Biochemist: This site on Clostridium novyi dihydrofolate reductase is a strand with backbone groups open to hydrogen bonding, set among greasy and charged side chains. How does a 70-residue minibinder satisfy all three chemistries?

The target: MLSIVVAIGKNNVIGKDHSLPWHLPNDLKYFKKVTLTESKTMIMGRKTFQSLKALLPGRKHIILTKNKNFNMKDSNVEIINKIDMLKPIINDKKEYFVIGGGEIFSLLLPYTEKIYMTKIHHNFIGDTFFTKHK

The starting binder: MAHVTIWARFALDPDGPLYELEQIYRGTVPGPPDDATLDRILDLVDEQARRARAEGFDTSVVRVRIRFEN

Predicted structure:
């Protein structure tokens, strides 16, 4: 089953310049706590993956991208190019964690059973949003 | 139609431990979740946060859990 894990600012901002617009160590601890449960598997887009400074320890990384030239050989990394390749994961009883970005959230939302959301009531300047609004 | 349940937790201190989640909404939504459903959920969360702030809770960071059931 799919679960979204997301932190959002005021006006549902989730990013700025391919990074987070805030610095919240307790939310990073919460993210780690949640994503190290169940399947221990994260689903993300290419831009979100490239924003990581390193692979996140103890977790599998599934990158959904249409870019056929994107390749990464690592036992903790799997690259897929179609939503249909997620069908076994969607039908599994274990939770798999969708972590972004905005396009991936919108794409996988109809298949999502849970959302773990951190709402941060502070104004941030950003260019990426959780939902289409404004 | 799907059933949706929303839980939230309000912090007394933005850097402190969060309190136990409280169910703030249970209802139905049409079909699979979409952007319109999320916008409605976010409005519900914001309304509850405003009420909690008026009662003296710190709402700087709110943990929200949402479940969709078919």
């Amino acid at each position: 089953m799919l679960s979204i894990v997301v932190a959002i600012g005021k006006n549902n901002v989730i990013g700025k310049d391919h990074s987070l617009p805030w610095h919240l160590p307790n939310d990073l601890k919460y993210f780690k706590k949640v994503t190290l449960t169940e399947s221990k598997t994260m689903i993300m887009g290419r831009k979100t993956f490239q924003s990581l400074k390193a692979l996140l320890p103890g977790r599998k990384h599934i990158i959904l991208t249409k870019n056929k030239n994107f390749n990464m050989k690592d036992s903790n990394v799997e690259i897929i190019n179609k939503i249909d390749m997620l069908k076994p994961i969607i039908n599994d009883k274990k939770e798999y964690f969708v972590i972004g970005g905005g396009e991936i959230f919108s794409l996988l939302l109809p298949y999502t059973e849970k959302i773990y959301m951190t709402k941060i009531h502070h104004n941030f300047i950003g260019d990426t949003f959780f939902t289409k609004h404004k | 139609m799907a059933h949706v349940t929303i839980w939230a937790r309000f912090a007394l201190d933005p850097d402190g431990p969060l309190y136990e989640l409280e169910q703030i909404y249970r209802g139905t939504v049409p079909g699979p979740p979409d952007d319109a459903t999320l916008d409605r959920i976010l409005d519900l969360v914001d309304e509850q946060a405003r009420r909690a702030r008026a009662e003296g809770f710190d709402t700087s960071v709110v943990r929200v859990r949402i479940r969709f059931e078919n």

Structural biologist: Every structure and binding outcome here comes from prediction, not measurement. The binder's third strand pairs with the target's backbone between E113 and K119, while its first helix lies against target I8, M117 and F130. Each variant is compared with the best design so far, the reference.

Biochemist: Take P33→A/V62→A. Loop residue P33 touches target L109 and P110, and V62 pairs with target K119's backbone.

Structural biologist: Predicted binding is improved, and this becomes the reference. A33 keeps L109, A62 keeps its backbone bond, and binder V45 gains K119. Packing on target P110 and E113 disappears, so the contacts don't readily explain the gain.

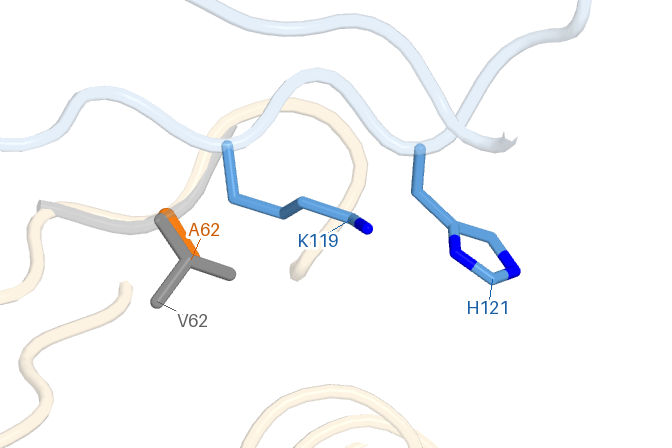
V62→A beside target K119 and H121, with the old side chain gray, the new orange and the target blue. Only one of the repeated predictions is pictured each time, with dashes for its possible hydrogen bonds; the description keeps to bonds found in a majority of the models.

Biochemist: And D34→S/R67→E? D34 grazes target L109 from the loop, while strand residue R67 rests on target K114.

Structural biologist: It is inferior by the score. Both contacts persist, but E67 forms no salt bridge with the lysine. Despite new packing elsewhere, V45 leaves target K119, which may contribute.

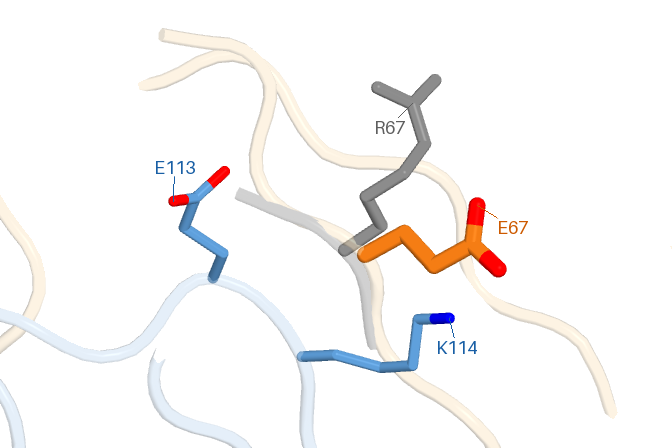
R67→E near target E113 and K114.

Biochemist: What about D39→S/S60→V/F68→A? Helix residue D39 hydrogen-bonds to target T131. Flanking the paired stretch, S60 and F68 bond to the backbones of target H121 and E113, and F68 covers target I115.

Structural biologist: Predicted binding is greatly reduced, and no reliable placement emerges. Losing the aromatic ring could matter, but any of the three might be responsible.

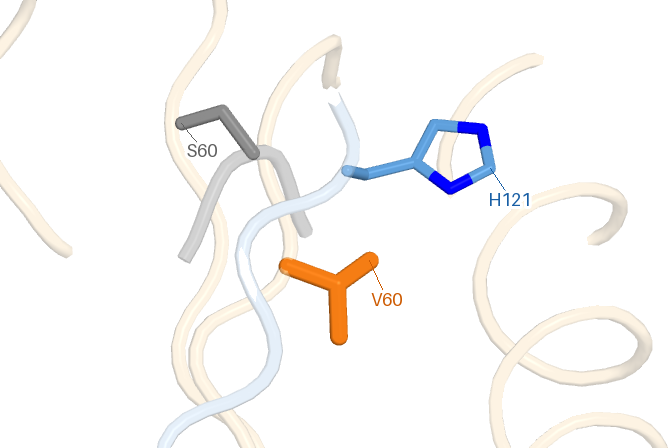
S60→V by target H121, with the variant overlaid on the reference pose.

Biochemist: D39→A/A62→L/V64→F changes the partner of target T131, plus two strand residues paired with target K119 and M117. V64 also packs against that methionine.

Structural biologist: By the score, it is far inferior. The backbone bonds survive, but A39 loses T131, F64 packs on K119 instead, and binder L42 leaves target I8. The larger side chains probably crowd the helix.

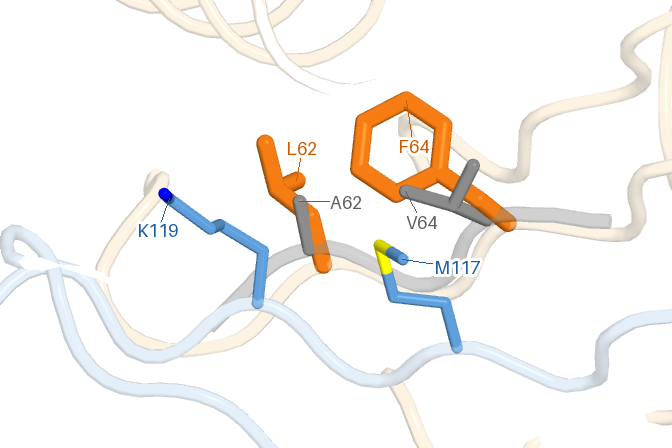
V64→F and A62→L with target M117 and K119.

Biochemist: How does R65→Q/I66→K fare? R65 lies on target Y116, and I66 both pairs with and packs against target I115.

Structural biologist: Predicted binding is sharply reduced, leaving no trustworthy pose. A charge beside hydrophobic I115 is a plausible cause, though it isn't isolated.

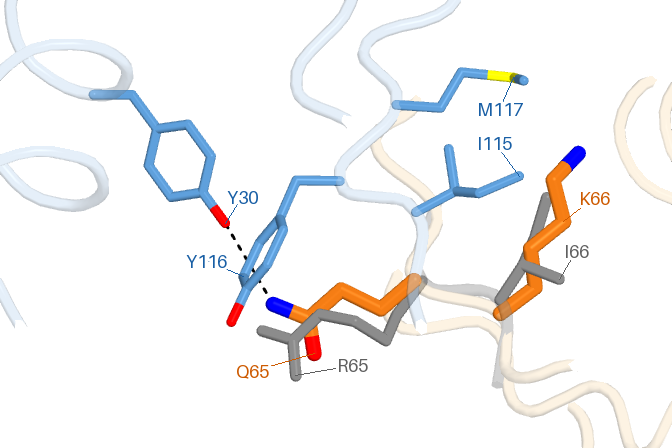
I66→K and R65→Q among target Y30, I115, Y116 and M117.

Biochemist: And S60→A/R63→I/F68→L? S60 bonds to target H121, strand residue R63 leans on target Y30, and F68 meets target E113 and I115.

Structural biologist: This is far inferior by the score. The binder's position is too uncertain for contacts to explain why.

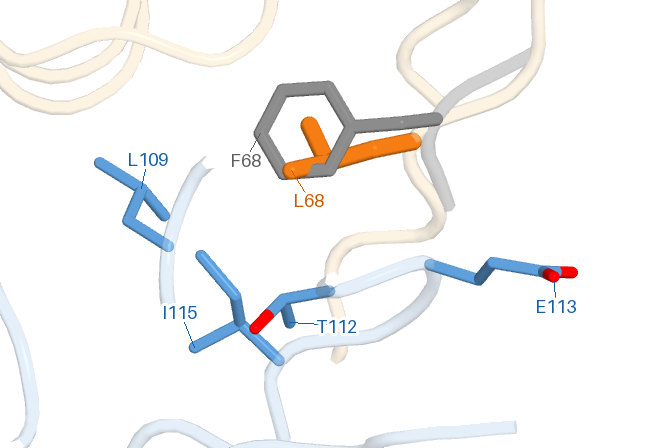
F68→L near target L109, T112, E113 and I115.

Biochemist: In the helix, V45 touches target K119 and R53 brushes target H121. What does V45→A/R53→K do?

Structural biologist: Predicted binding is essentially unchanged, so the reference stays. A45 skims H121 and K53 has no lasting contact. Binder L42 picks up K119, perhaps compensating for the smaller side chain.

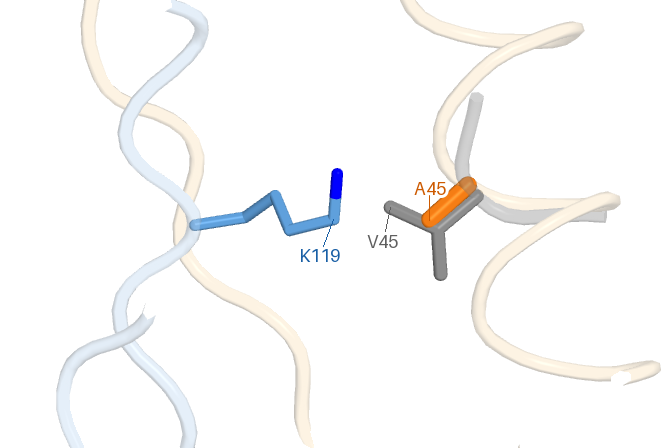
V45→A beside target K119.

Biochemist: Consider V61→Q/R65→G, at strand positions touching target L24 and Y116.

Structural biologist: Predicted binding is much reduced. Q61 still reaches L24, but G65 loses Y116 and only grazes target I115. Glycine's flexibility may also loosen the strand.

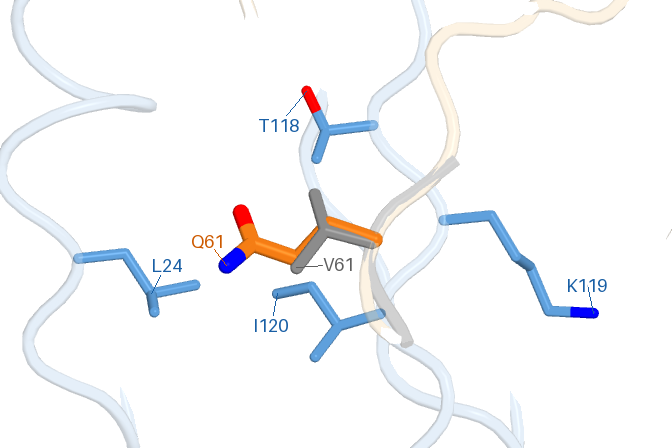
V61→Q with target L24, T118, K119 and I120.

Biochemist: What of A33→V/V64→I/R65→K? The old residues contact target L109, M117 and Y116, respectively.

Structural biologist: The variant is far inferior by the score. V33 and I64 keep their partners, while K65 shifts to target K114 and V45 loses target K119. Leaving Y116 may hurt, but such modest changes hardly explain the size of the drop.

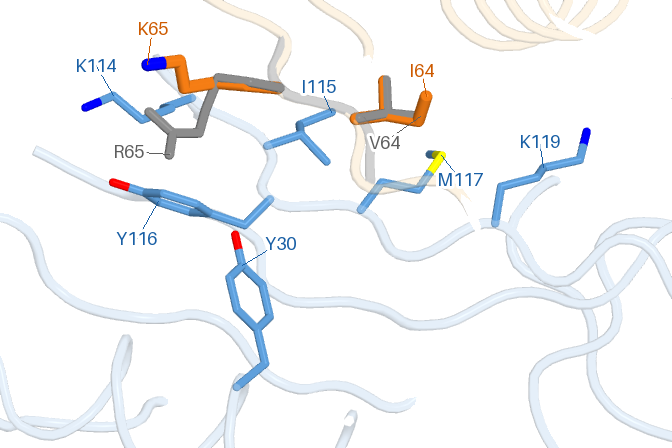
V64→I and R65→K around target K114, Y116 and M117.

Biochemist: A33→E/A62→D/I66→N puts polar groups where the binder meets target L109, K119 and I115. What happens?

Structural biologist: Predicted binding is heavily reduced. The binder sits differently, and none of the three holds a stable contact. Aspartate and asparagine are poor strand formers, and polar groups probably suit L109 and I115 badly.

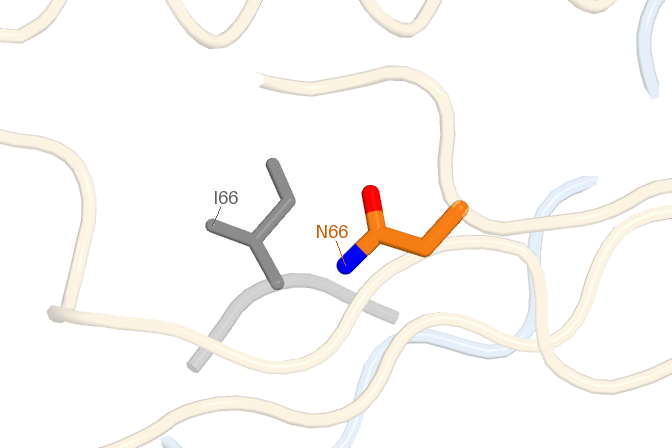
I66→N with the old binder overlaid on the new pose, and no target residue near enough to draw.

Biochemist: And R53→Y/I66→L/F68→V? R53 barely reaches target H121, while I66 and F68 share target I115.

Structural biologist: That is far inferior by the score. Y53 makes no persistent contact. The backbone pairing holds and L66 stays on I115, but V68 packs on target E113 instead, suggesting poorer cover of the hydrophobic patch.

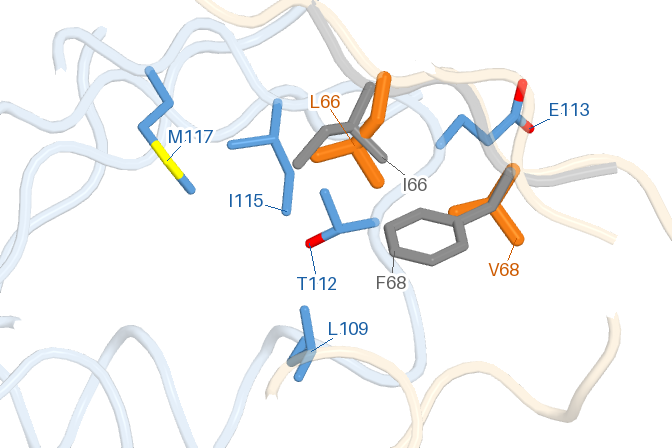
I66→L and F68→V near target L109, E113 and I115.

Biochemist: P17→E/A33→P alters two loops. P17 has no regular target partner, and A33 touches target L109.

Structural biologist: Predicted binding is reduced, although E17 forms a salt bridge with target K33 and P33 regains target P110. Together with the first variant, this hints that alanine suits position 33 better, but neither isolates it.

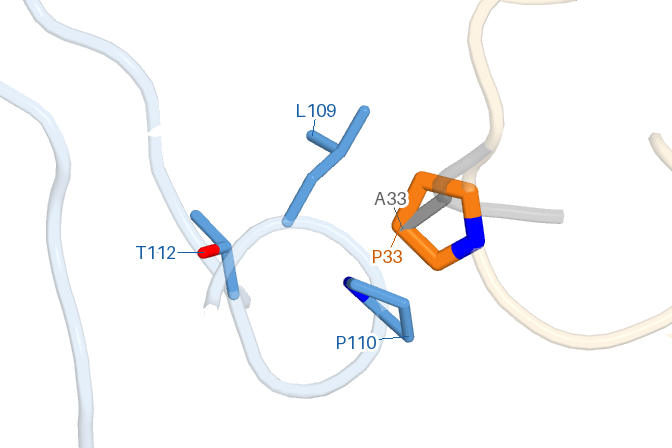
A33→P beside target L109, P110 and T112.

Biochemist: How about L38→F/R67→E? Helix residue L38 sits on target F130 and T131, and R67 on target K114.

Structural biologist: Here predicted binding is greatly reduced. E67 stays on K114 and F38 adds target I115 and M117, but binder D39, L42 and V45 lose target T131, I8 and K119. The ring may wedge the helix out of position.

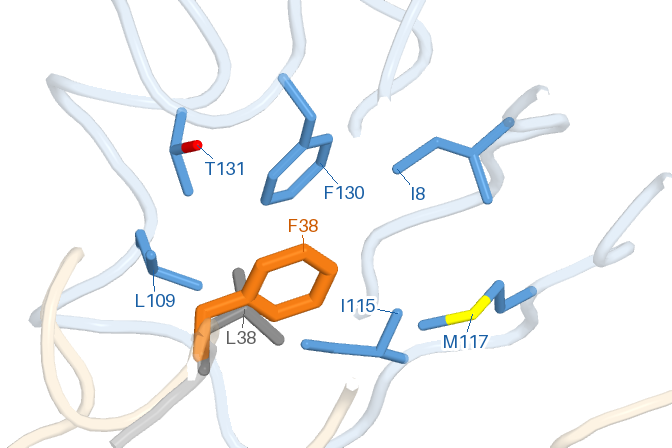
L38→F among target I115, M117, F130 and T131.

Biochemist: What does I66→W/F68→M do to the pair covering target I115?

Structural biologist: It comes out far inferior by the score. Both backbone bonds remain and W66 keeps I115, but M68 packs on target E113. The helix loses its T131 hydrogen bond and I8 contact on the target, possibly displaced by tryptophan's bulk.

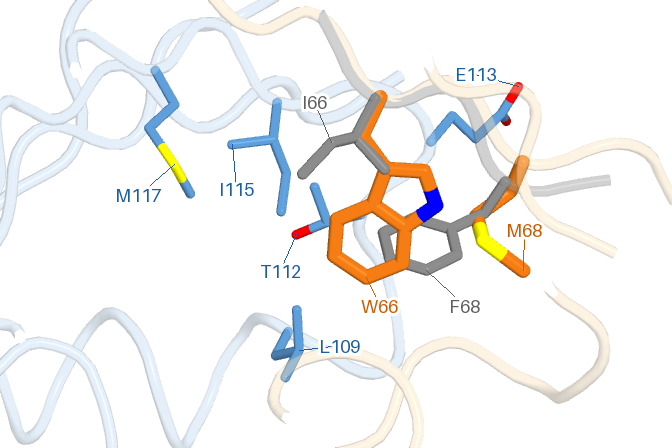
I66→W and F68→M near target E113, I115 and M117.

Biochemist: And L42→V/V64→W/R65→Y? L42 touches target I8 and M117, V64 shares M117, and R65 lies on target Y116.

Structural biologist: Predicted binding is strongly reduced. Y65 keeps Y116 and hydrogen-bonds to target K114, but V42 moves to target F130 and W64 retains only its backbone bond. Disrupted packing around M117 likely outweighs the additions.

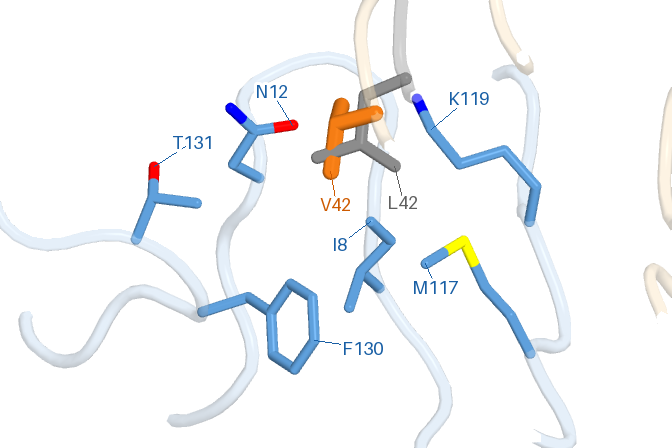
L42→V with target I8, M117 and F130.

Biochemist: What about F10→P/A62→V/R65→E? Loop residue F10 has no consistent target contact, A62 pairs with target K119, and R65 touches target Y116.

Structural biologist: This is superior by the score and becomes the reference. P10 still lacks a partner. V62 adds packing on target K119 and H121, E65 keeps Y116, and binder V61 gains target I120. Valine favors strands, and glutamate may suit nearby target K114, but the credit can't be divided.

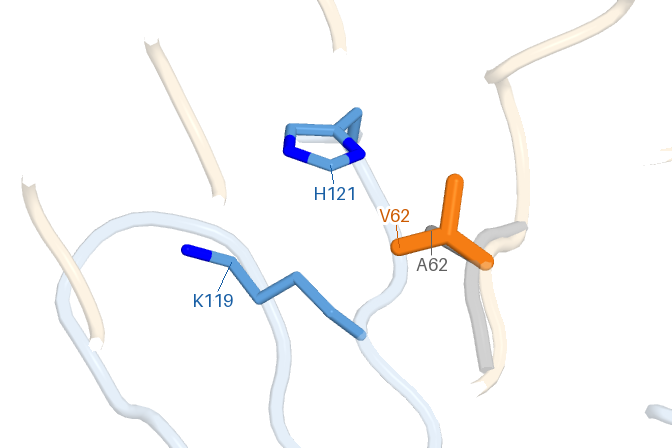
A62→V beside target K119 and H121.

Biochemist: And D34→E/D46→H/R63→N? D34 grazes target L109. Helix residue D46 salt-bridges target K119 and hydrogen-bonds to target H121, while R63 bridges to target D27 and lies on target Y30.

Structural biologist: Predicted binding is greatly reduced. E34 still grazes L109, H46 merely brushes target K10 and H121, and N63 keeps Y30. Both salt bridges and V62's packing vanish, probably costing more than new loop contacts with target N26 and K29 repay.

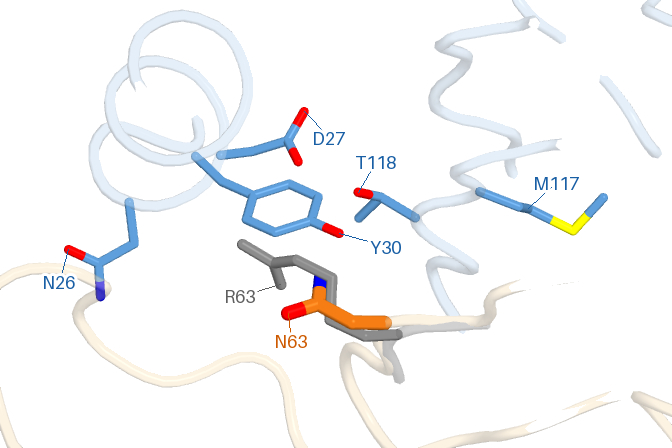
R63→N near target N26, D27 and Y30.

Biochemist: Which design is best overall?

Structural biologist: The one carrying F10→P/P33→A/R65→E, with position 62 back at valine. Its predicted binding is greatly improved over the start, and its interface is modelled confidently.

Its sequence: MAHVTIWARPALDPDGPLYELEQIYRGTVPGPADDATLDRILDLVDEQARRARAEGFDTSVVRVEIRFEN

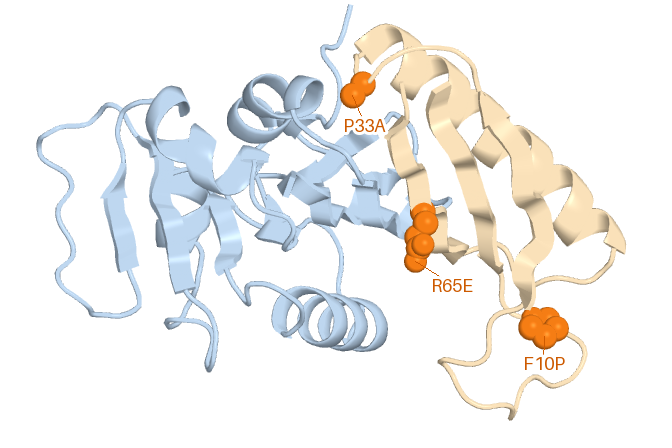
The final complex, with the target pale blue, the binder pale orange and side chains differing from the start as orange spheres.

Biochemist: So what does this target want from a binder?

Structural biologist: The predictions favor a strand paired through binder positions 62, 64, 66 and 68. Valine or alanine fits at 62, valine at 64 meets target M117, and isoleucine at 66 and phenylalanine at 68 cover target I115. Between them, glutamate or arginine at 65 lies on target Y116.

On the helix, they favor leucines at 38 and 42 for hydrophobic packing, with alanine at 33 in the preceding loop. Binder D39, D46 and R63 supply polar partners for target T131, K119 and D27.

They disfavor extra bulk at 38, 64 or 66, polar residues at 66, glycine at 65 and losing the ring at 68. These preferences are inferred from combined mutations, but repeatedly, added contacts fail to improve predicted binding when they come at the expense of packing between helix, strand and target.